# Substitutions in a minibinder against an Asp23/Gls24 family protein

The target was an Asp23/Gls24 family envelope stress response protein from Anaerococcus.

Target sequence: MAREFKYGSVKIANETIETIAKTAAEEINGVVELEELDSKELKKASNISVFEGFVTIDLNLVLRADVNVRKTIKHVQENVKRQVETMTGLLVKRVNVQVNSLKI

Starting binder: SNNLVFRFYVYLKDSEEPIIEGEYYVDKDGNYKLMIKRPGKEPEVYTAPTPQEAIDKAIEIAEQ

Structure prediction before any mutation:
Amino acid sequence: MAREFKYGSVKIANETIETIAKTAAEEINGVVELEELDSKELKKASNISVFEGFVTIDLNLVLRADVNVRKTIKHVQENVKRQVETMTGLLVKRVNVQVNSLKI
Amino acid sequence: SNNLVFRFYVYLKDSEEPIIEGEYYVDKDGNYKLMIKRPGKEPEVYTAPTPQEAIDKAIEIAEQ
């Protein structure tokens, strides 16, 4: 997000990284969407943290009820890490996934 | 075509406006580049093999 130096700070525009992560997560069979729980709340479907060139990505997902949740989460984590690293050159330290709901 | 990796902004203390906008991208030849944009100046392009080096370069310019 921000890096401090003696005379100021650097703020990274995270929306580019968020778009890559969203697309990579939605590619996985069984992922319905990344969504806020309520239509008008300001909760984010994703969060990006950057520290010393390492990226941490937090995702909130809706999955189909008929998938293996643990395996689907693992595939999401792997593909998000791969695509963010490939497209940005940044190293992804961790992809944290929360499953907000299941869609029947 | 050039593929934007990320955009960032450098601020001085007590300022609400950035003094530098940085664009880190991959050019058509696969080389990582940093474009530095400053108010009233032409954009400048640097080679920066890593995001960390790109941000370090922008800080260096801001300290001049």
């Amino acid at each position: 997000m921000a890096r401090e130096f003696k005379y100021g700070s650097v703020k990274i525009a995270n929306e580019t990284i968020e778009t890559i992560a969203k697309t990579a997560a939605e590619e996985i069979n069984g992922v319905v969407e990344l969504e806020e729980l309520d239509s008008k709340e300001l909760k984010k479907a994703s969060n990006i943290s950057v520290f010393e060139g390492f990226v941490t990505i937090d995702l909130n997902l809706v999955l189909r009820a008929d998938v293996n949740v643990r395996k689907t989460i693992k595939h999401v984590q792997e593909n998000v890490k791969r695509q963010v690293e490939t497209m940005t050159g940044l190293l992804v330290k961790r992809v944290n996934v929360q499953v907000n709901s299941l869609k029947i | 075509s050039n593929n934007l990796v990320f955009r960032f902004y450098v601020y001085l203390k007590d300022s609400e406006e950035p003094i530098i906008e940085g664009e880190y991208y991959v050019d058509k030849d696969g080389n990582y580049k940093l474009m530095i944009k400053r108010p009233g100046k032409e954009p400048e392009v640097y080679t920066a093999p890593t995001p960390q080096e790109a941000i370090d370069k922008a800080i260096e310019i801001a300290e001049q």

All structures and outcomes here were predicted, and none rests on a binding measurement.

## Round 1: Q52M

Q52M left computed binding about level. In the binder's helix, glutamine and methionine alike only grazed target Arg3. The starting design remained the parent sequence.

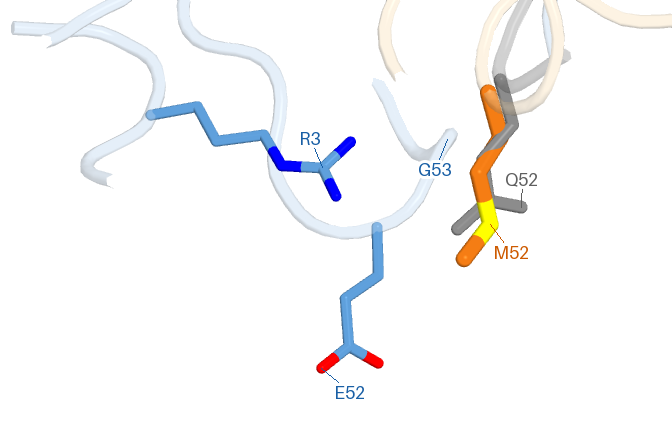
Q52M, with the old side chain gray, the new one orange, and target Arg3, Glu52 and Gly53 blue. Only one of the repeated predictions is pictured each time, with dashes for its possible hydrogen bonds; the text counts only contacts that most of the models share.

## Round 2: V5L, P51A, D56L, I59L

With V5L, P51A, D56L and I59L, the modelled interface deteriorated. The variant could not be placed reliably, so its contacts were unknown. Leucine could not replace the salt bridge from binder Asp56 to target Arg3, one possible cost among these changes.

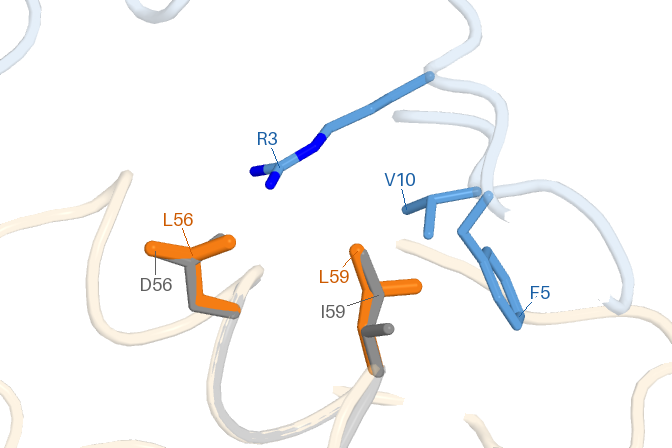
I59L and D56L laid onto the parent's pose, with target Arg3, Phe5 and Val10.

## Round 3: V26P

Computed binding went up with V26P, which entered the parent sequence. Neither residue, in the binder's second strand, touched the target steadily. Elsewhere, binder Phe6 gained target Ile20, and binder Tyr24 and Tyr32 engaged target Met87, while binder Ile55 left target Arg3. Proline restricts the backbone and may have acted indirectly by adjusting the fold.

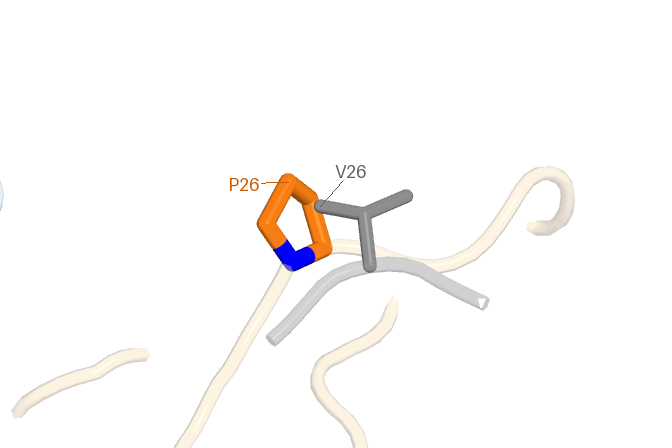
V26P, with the old binder laid onto the new pose.

## Round 4: P51Y

P51Y made little difference to computed binding and was not kept. In the binder's helix, Pro51 had rested on target Met87, whereas tyrosine reached target Ile12 and Thr88. Binder Tyr24 and Tyr32 lost Met87, so gains and losses may have cancelled.

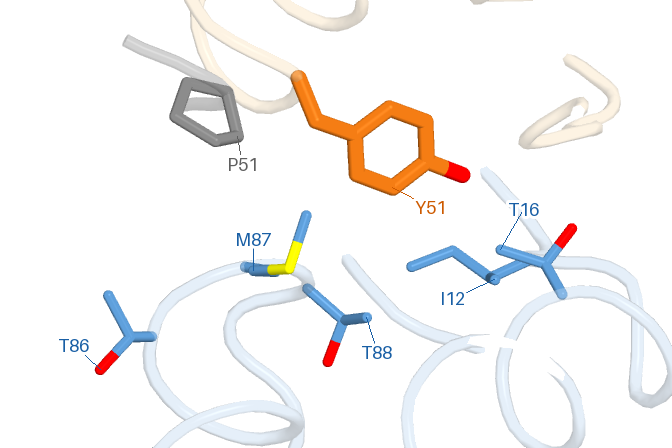
P51Y with target Ile12, Thr16, Thr86, Met87 and Thr88.

## Round 5: Q52M

Q52M, tried again, improved the modelled interface and was carried forward. Glutamine had only brushed target Glu85, Thr86 and Gly89; the less polar methionine settled against Gly89. Binder Leu4 gained target Ile20 and Met87, and binder Phe6 gained target Ile12, although other Met87 contacts disappeared. The contrast with round 1 suggested that V26P had given this position new surroundings.

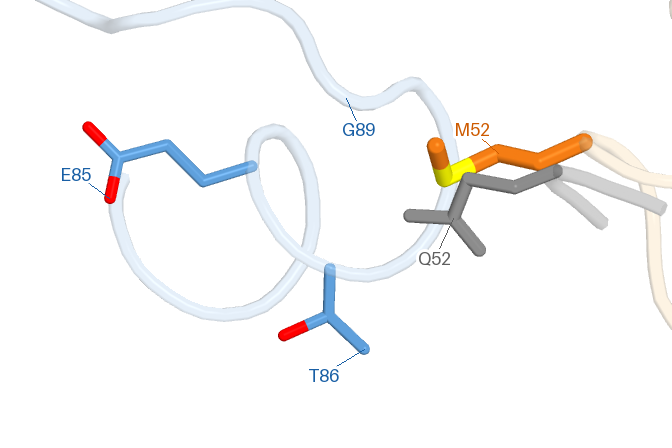
Q52M with target Glu85, Thr86 and Gly89.

## Round 6: L4F

L4F sent computed binding down. In the binder's opening loop, leucine had covered target Thr19, Ile20 and Met87, whereas phenylalanine lay against Thr19 and Thr23. Binder Phe6 also lost target Ile12 and Thr88. The larger ring apparently did not fit the hydrophobic patch in this background.

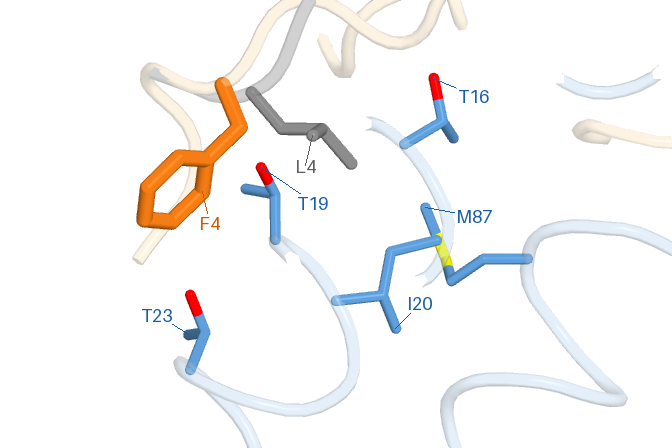
L4F with target Thr16, Thr19, Ile20, Thr23 and Met87.

## Round 7: F8H

The modelled interface deteriorated sharply with F8H, in the binder's first strand. Both rings touched target Val10 and Ile12, but binder Leu4 lost target Ile20 and Met87, and binder Phe6 lost Ile12. The smaller, more polar histidine was probably a poor partner for aliphatic side chains that offer no hydrogen bonds.

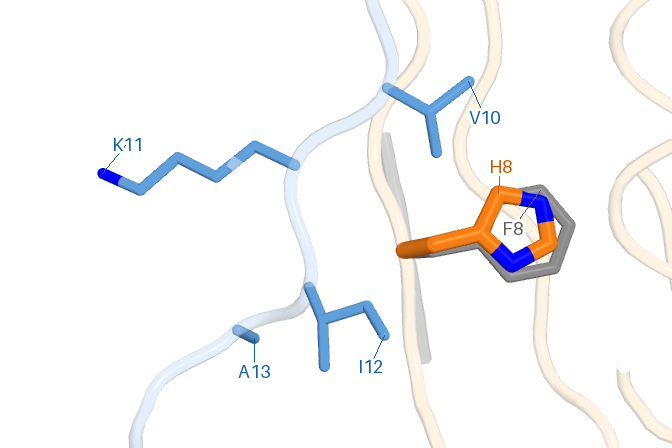
F8H with target Val10, Lys11, Ile12 and Ala13.

## Round 8: S15A

Computed binding went down with S15A. Neither residue in this binder loop had a stable target contact. Binder Leu4 and Phe6 lost some hydrophobic packing, but the contacts did not explain how the substitution caused that.

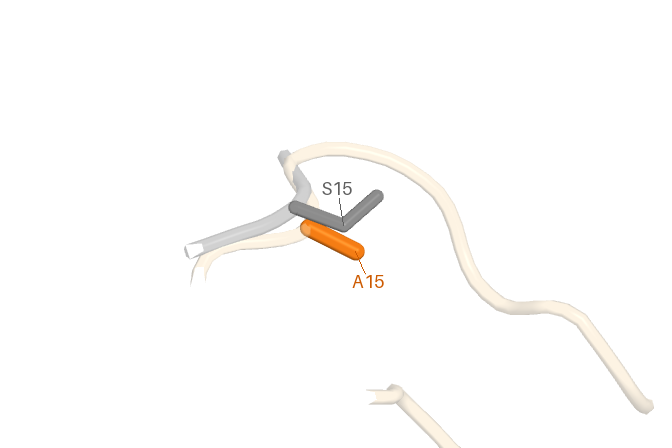
S15A in the binder.

## Round 9: Y11N, M52V, D56S, I59L

Together, Y11N, M52V, D56S and I59L drove computed binding far down. Binder Asn11 kept the backbone hydrogen bond to target Ser9 and added contact with target Lys11. In the binder's helix, however, Val52 lost target Gly89, Ser56 lost the salt bridge to target Arg3, and Leu59 lost target Phe5. The helix seemed to loosen its hold, though no single cause was isolated.

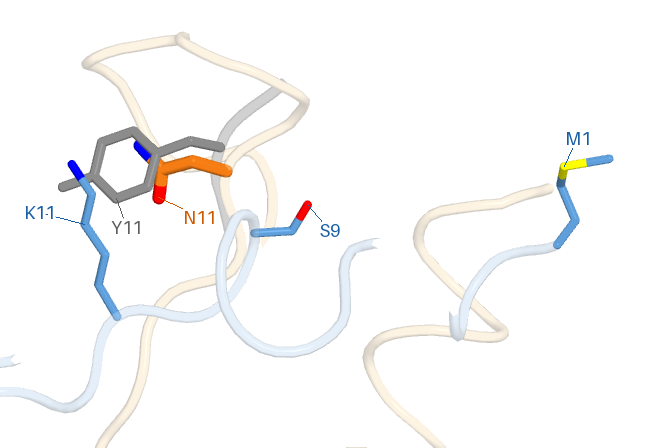
Y11N with target Met1, Ser9 and Lys11.

## Round 10: I55Y

After I55Y, the modelled interface deteriorated. This binder helix position kept target Val10 and Ile12, traded Arg3 for Ala2, and gained a hydrogen bond to the backbone of target Thr88. Binder Leu4 and Phe6 both lost target Ile20, suggesting that tyrosine's bulk disturbed packing elsewhere.

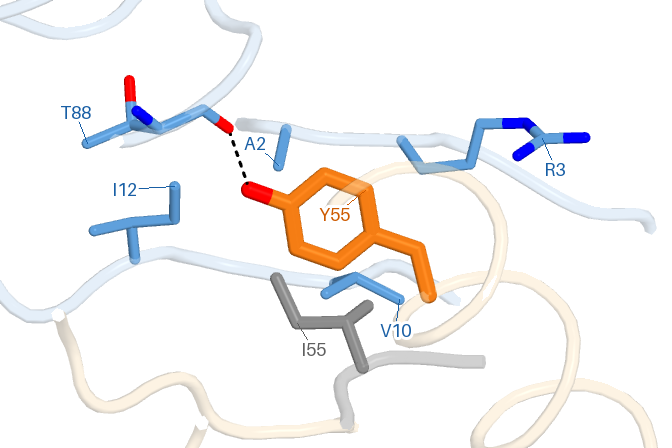
I55Y with target Ala2, Arg3, Val10, Ile12 and Thr88.

## Round 11: L4F, D14G, M35V, I59V

The combination of L4F, D14G, M35V and I59V improved the modelled interface and became the parent sequence. Binder Phe4 retained leucine's contacts with target Thr19, Ile20 and Met87 and added Thr16. The shorter binder Val59 kept target Phe5 but released Val10, while binder positions 14 and 35 had no steady contact before or after. Since L4F alone had been unfavorable, one or more of its companions presumably helped the ring fit.

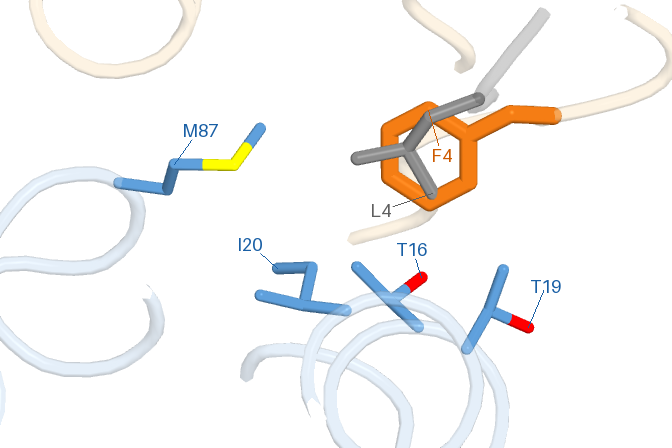
L4F with target Thr16, Thr19, Ile20 and Met87.

## Round 12: E53A

Computed binding held steady with E53A, and the parent sequence stood. Neither glutamate nor alanine at this binder helix position engaged the target consistently, so the charge appeared dispensable.

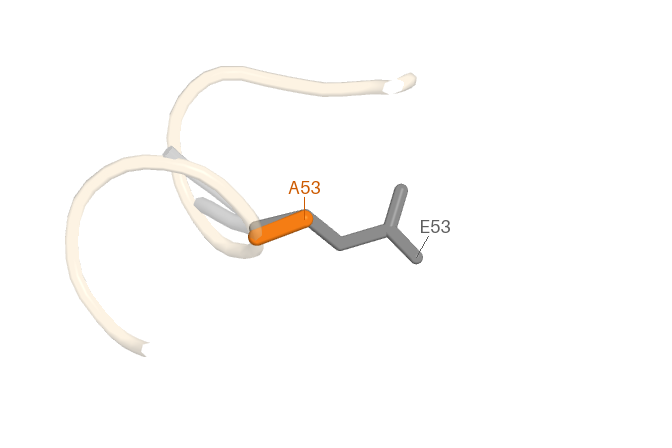
E53A in the binder.

## Round 13: S15A

S15A this time left the modelled interface essentially unchanged and was not adopted. Both residues again lacked a lasting target contact. The penalty in round 8 apparently depended on the rest of the sequence.

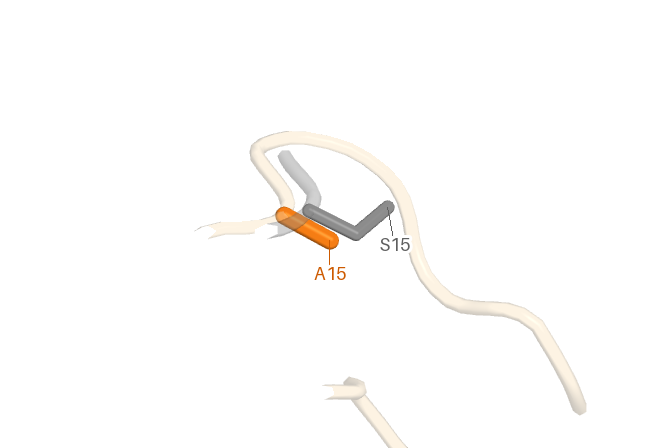
S15A in the binder.

## Round 14: F4P, T50S, M52Q, V59I

With F4P, T50S, M52Q and V59I, computed binding went down. Binder Pro4 lost all of phenylalanine's packing, a likely cost, and neighboring Val5 lost its hydrogen bond to target Thr16. Binder Gln52 exchanged packing against target Thr88 for hydrogen bonds to target Arg3 and the Met87 backbone. Binder Ile59 regained target Val10, and binder position 50 remained uninvolved.

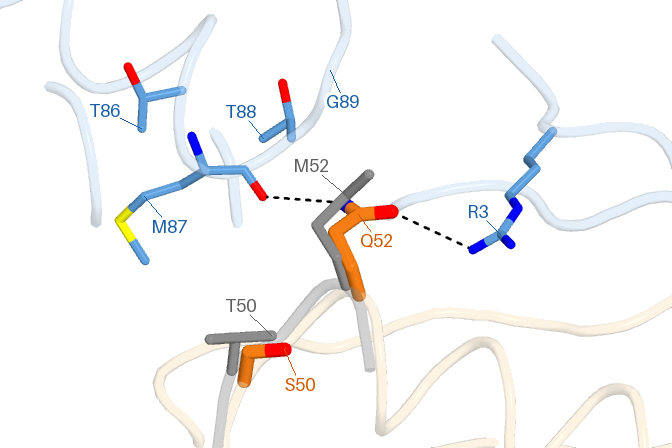
M52Q and T50S with target Arg3, Thr86, Met87, Thr88 and Gly89.

## Round 15: F4L, V5K, S15A, V59I

The modelled interface deteriorated under F4L, V5K, S15A and V59I. Binder Leu4 merely skimmed target Thr19 and Thr23, and binder Lys5 lacked valine's backbone hydrogen bond to target Thr16. Binder Ala15 made no steady contact, while Ile59 again reached target Val10. As in round 14, a loosened opening loop was a plausible but unproven cause.

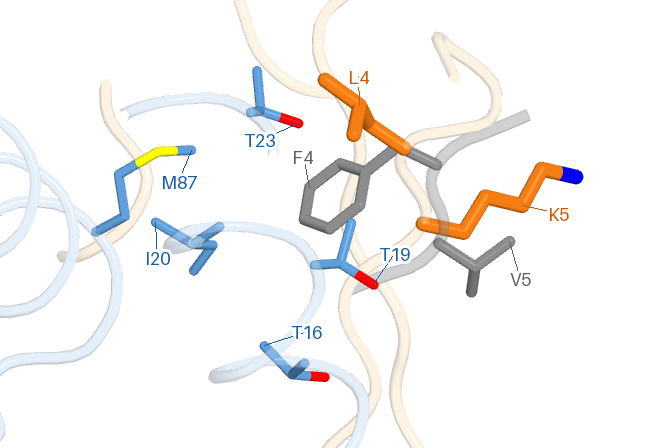
F4L and V5K with target Thr16, Thr19, Ile20, Thr23 and Met87.

## Round 16: F6T, Y9N, V10A, Y11E

Computed binding fell steeply with F6T, Y9N, V10A and Y11E, all in the binder's first strand. Thr6 lost target Ile20 and Thr88, Asn9 lost target Ala13, and Ala10 lost target Phe5. Backbone pairing with target Ser9 and Lys11 survived, and binder Glu11 added a salt bridge to Lys11. These polar links apparently could not make up for the lost packing.

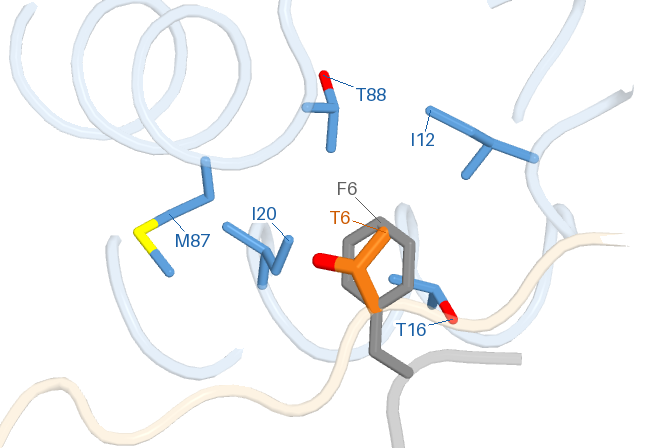
F6T with target Ile12, Thr16, Ile20, Met87 and Thr88.

## Round 17: F6Y, L12Y, K13M, I55L

F6Y, L12Y, K13M and I55L lowered computed binding. Binder Tyr6 gave up target Ile12 and Thr88 for Met87, and binder Leu55 gave up target Arg3 and Val10 for Thr88. Binder Tyr12 gained packing against target Tyr7, while binder Met13 lost it, along with a hydrogen bond to the target Lys6 backbone. Their individual effects could not be separated.

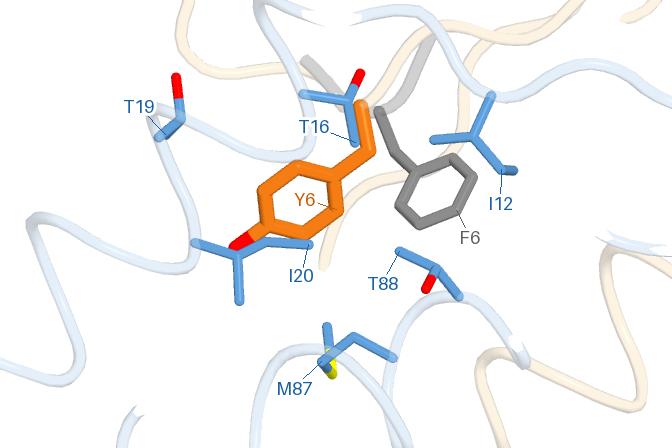
F6Y with target Ile12, Thr16, Thr19, Ile20, Met87 and Thr88.

## Round 18: F8Y

With F8Y, the modelled interface deteriorated. Tyrosine still lay against target Val10 and Ile12, so the contacts offered no explanation. Taken with F8H, the result suggested that this site tolerated polar groups on the ring poorly.

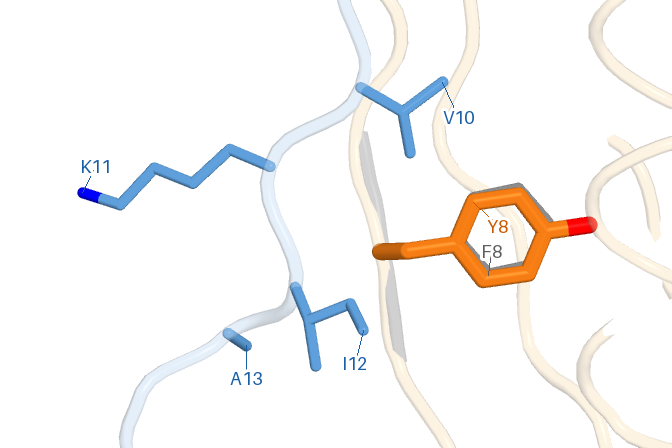
F8Y with target Val10, Lys11, Ile12 and Ala13.

## Round 19: Y11D

Y11D brought a large drop in computed binding. The backbone hydrogen bond to target Ser9 persisted, but binder Phe4 lost target Thr16, Ile20 and Met87. Aspartate suits strands poorly and may have unsettled the pairing. Asparagine and glutamate here had also accompanied large drops, though alongside other substitutions.

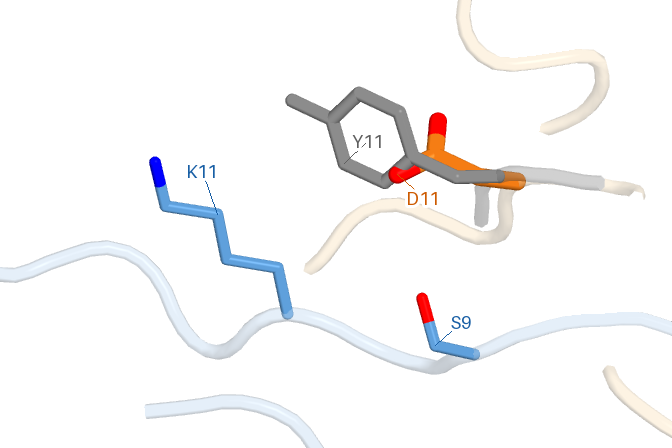
Y11D with target Ser9 and Lys11.

## The final design

The best design came from round 11 and carried L4F, D14G, V26P, M35V, Q52M and I59V. Its predicted binding was far better than the starting binder's, and its interface was modelled with confidence.

Final binder: SNNFVFRFYVYLKGSEEPIIEGEYYPDKDGNYKLVIKRPGKEPEVYTAPTPMEAIDKAVEIAEQ

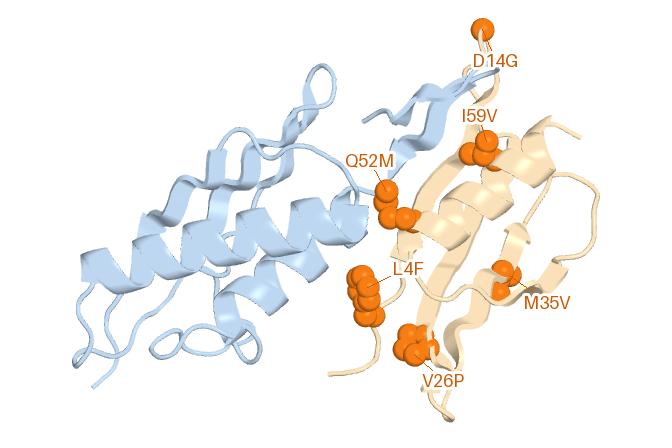
The final complex, with the target pale blue, the binder pale orange, and side chains that differ from the start as orange spheres.

## What this target wants from a binder

The predictions favored a binder strand paired through its backbone with target Ser9, Lys11 and Ala13, together with aromatic side chains. On the binder, Phe8 covered target Val10 and Ile12, Phe6 spanned target Ile12, Thr16, Ile20 and Thr88, and tyrosine was preferred at position 11. Binder Phe4 suited the patch around target Ile20 and Met87, but only with accompanying substitutions.

In the binder's helix, the favored design placed moderately sized hydrophobic residues: Met52 on target Thr88, Ile55 on target Val10 and Ile12, and Val59 on target Phe5. It also retained acidic Asp56 opposite target Arg3 and the long side chains of Lys13 and Glu63 against target Tyr7, although none of these three was tested alone. Binder Pro26 seemed to help indirectly.

The predictions disfavored polar rings at binder position 8, aspartate at 11, tyrosine at 55, and combinations that stripped packing from the opening loop, first strand or helix, even when new polar contacts formed.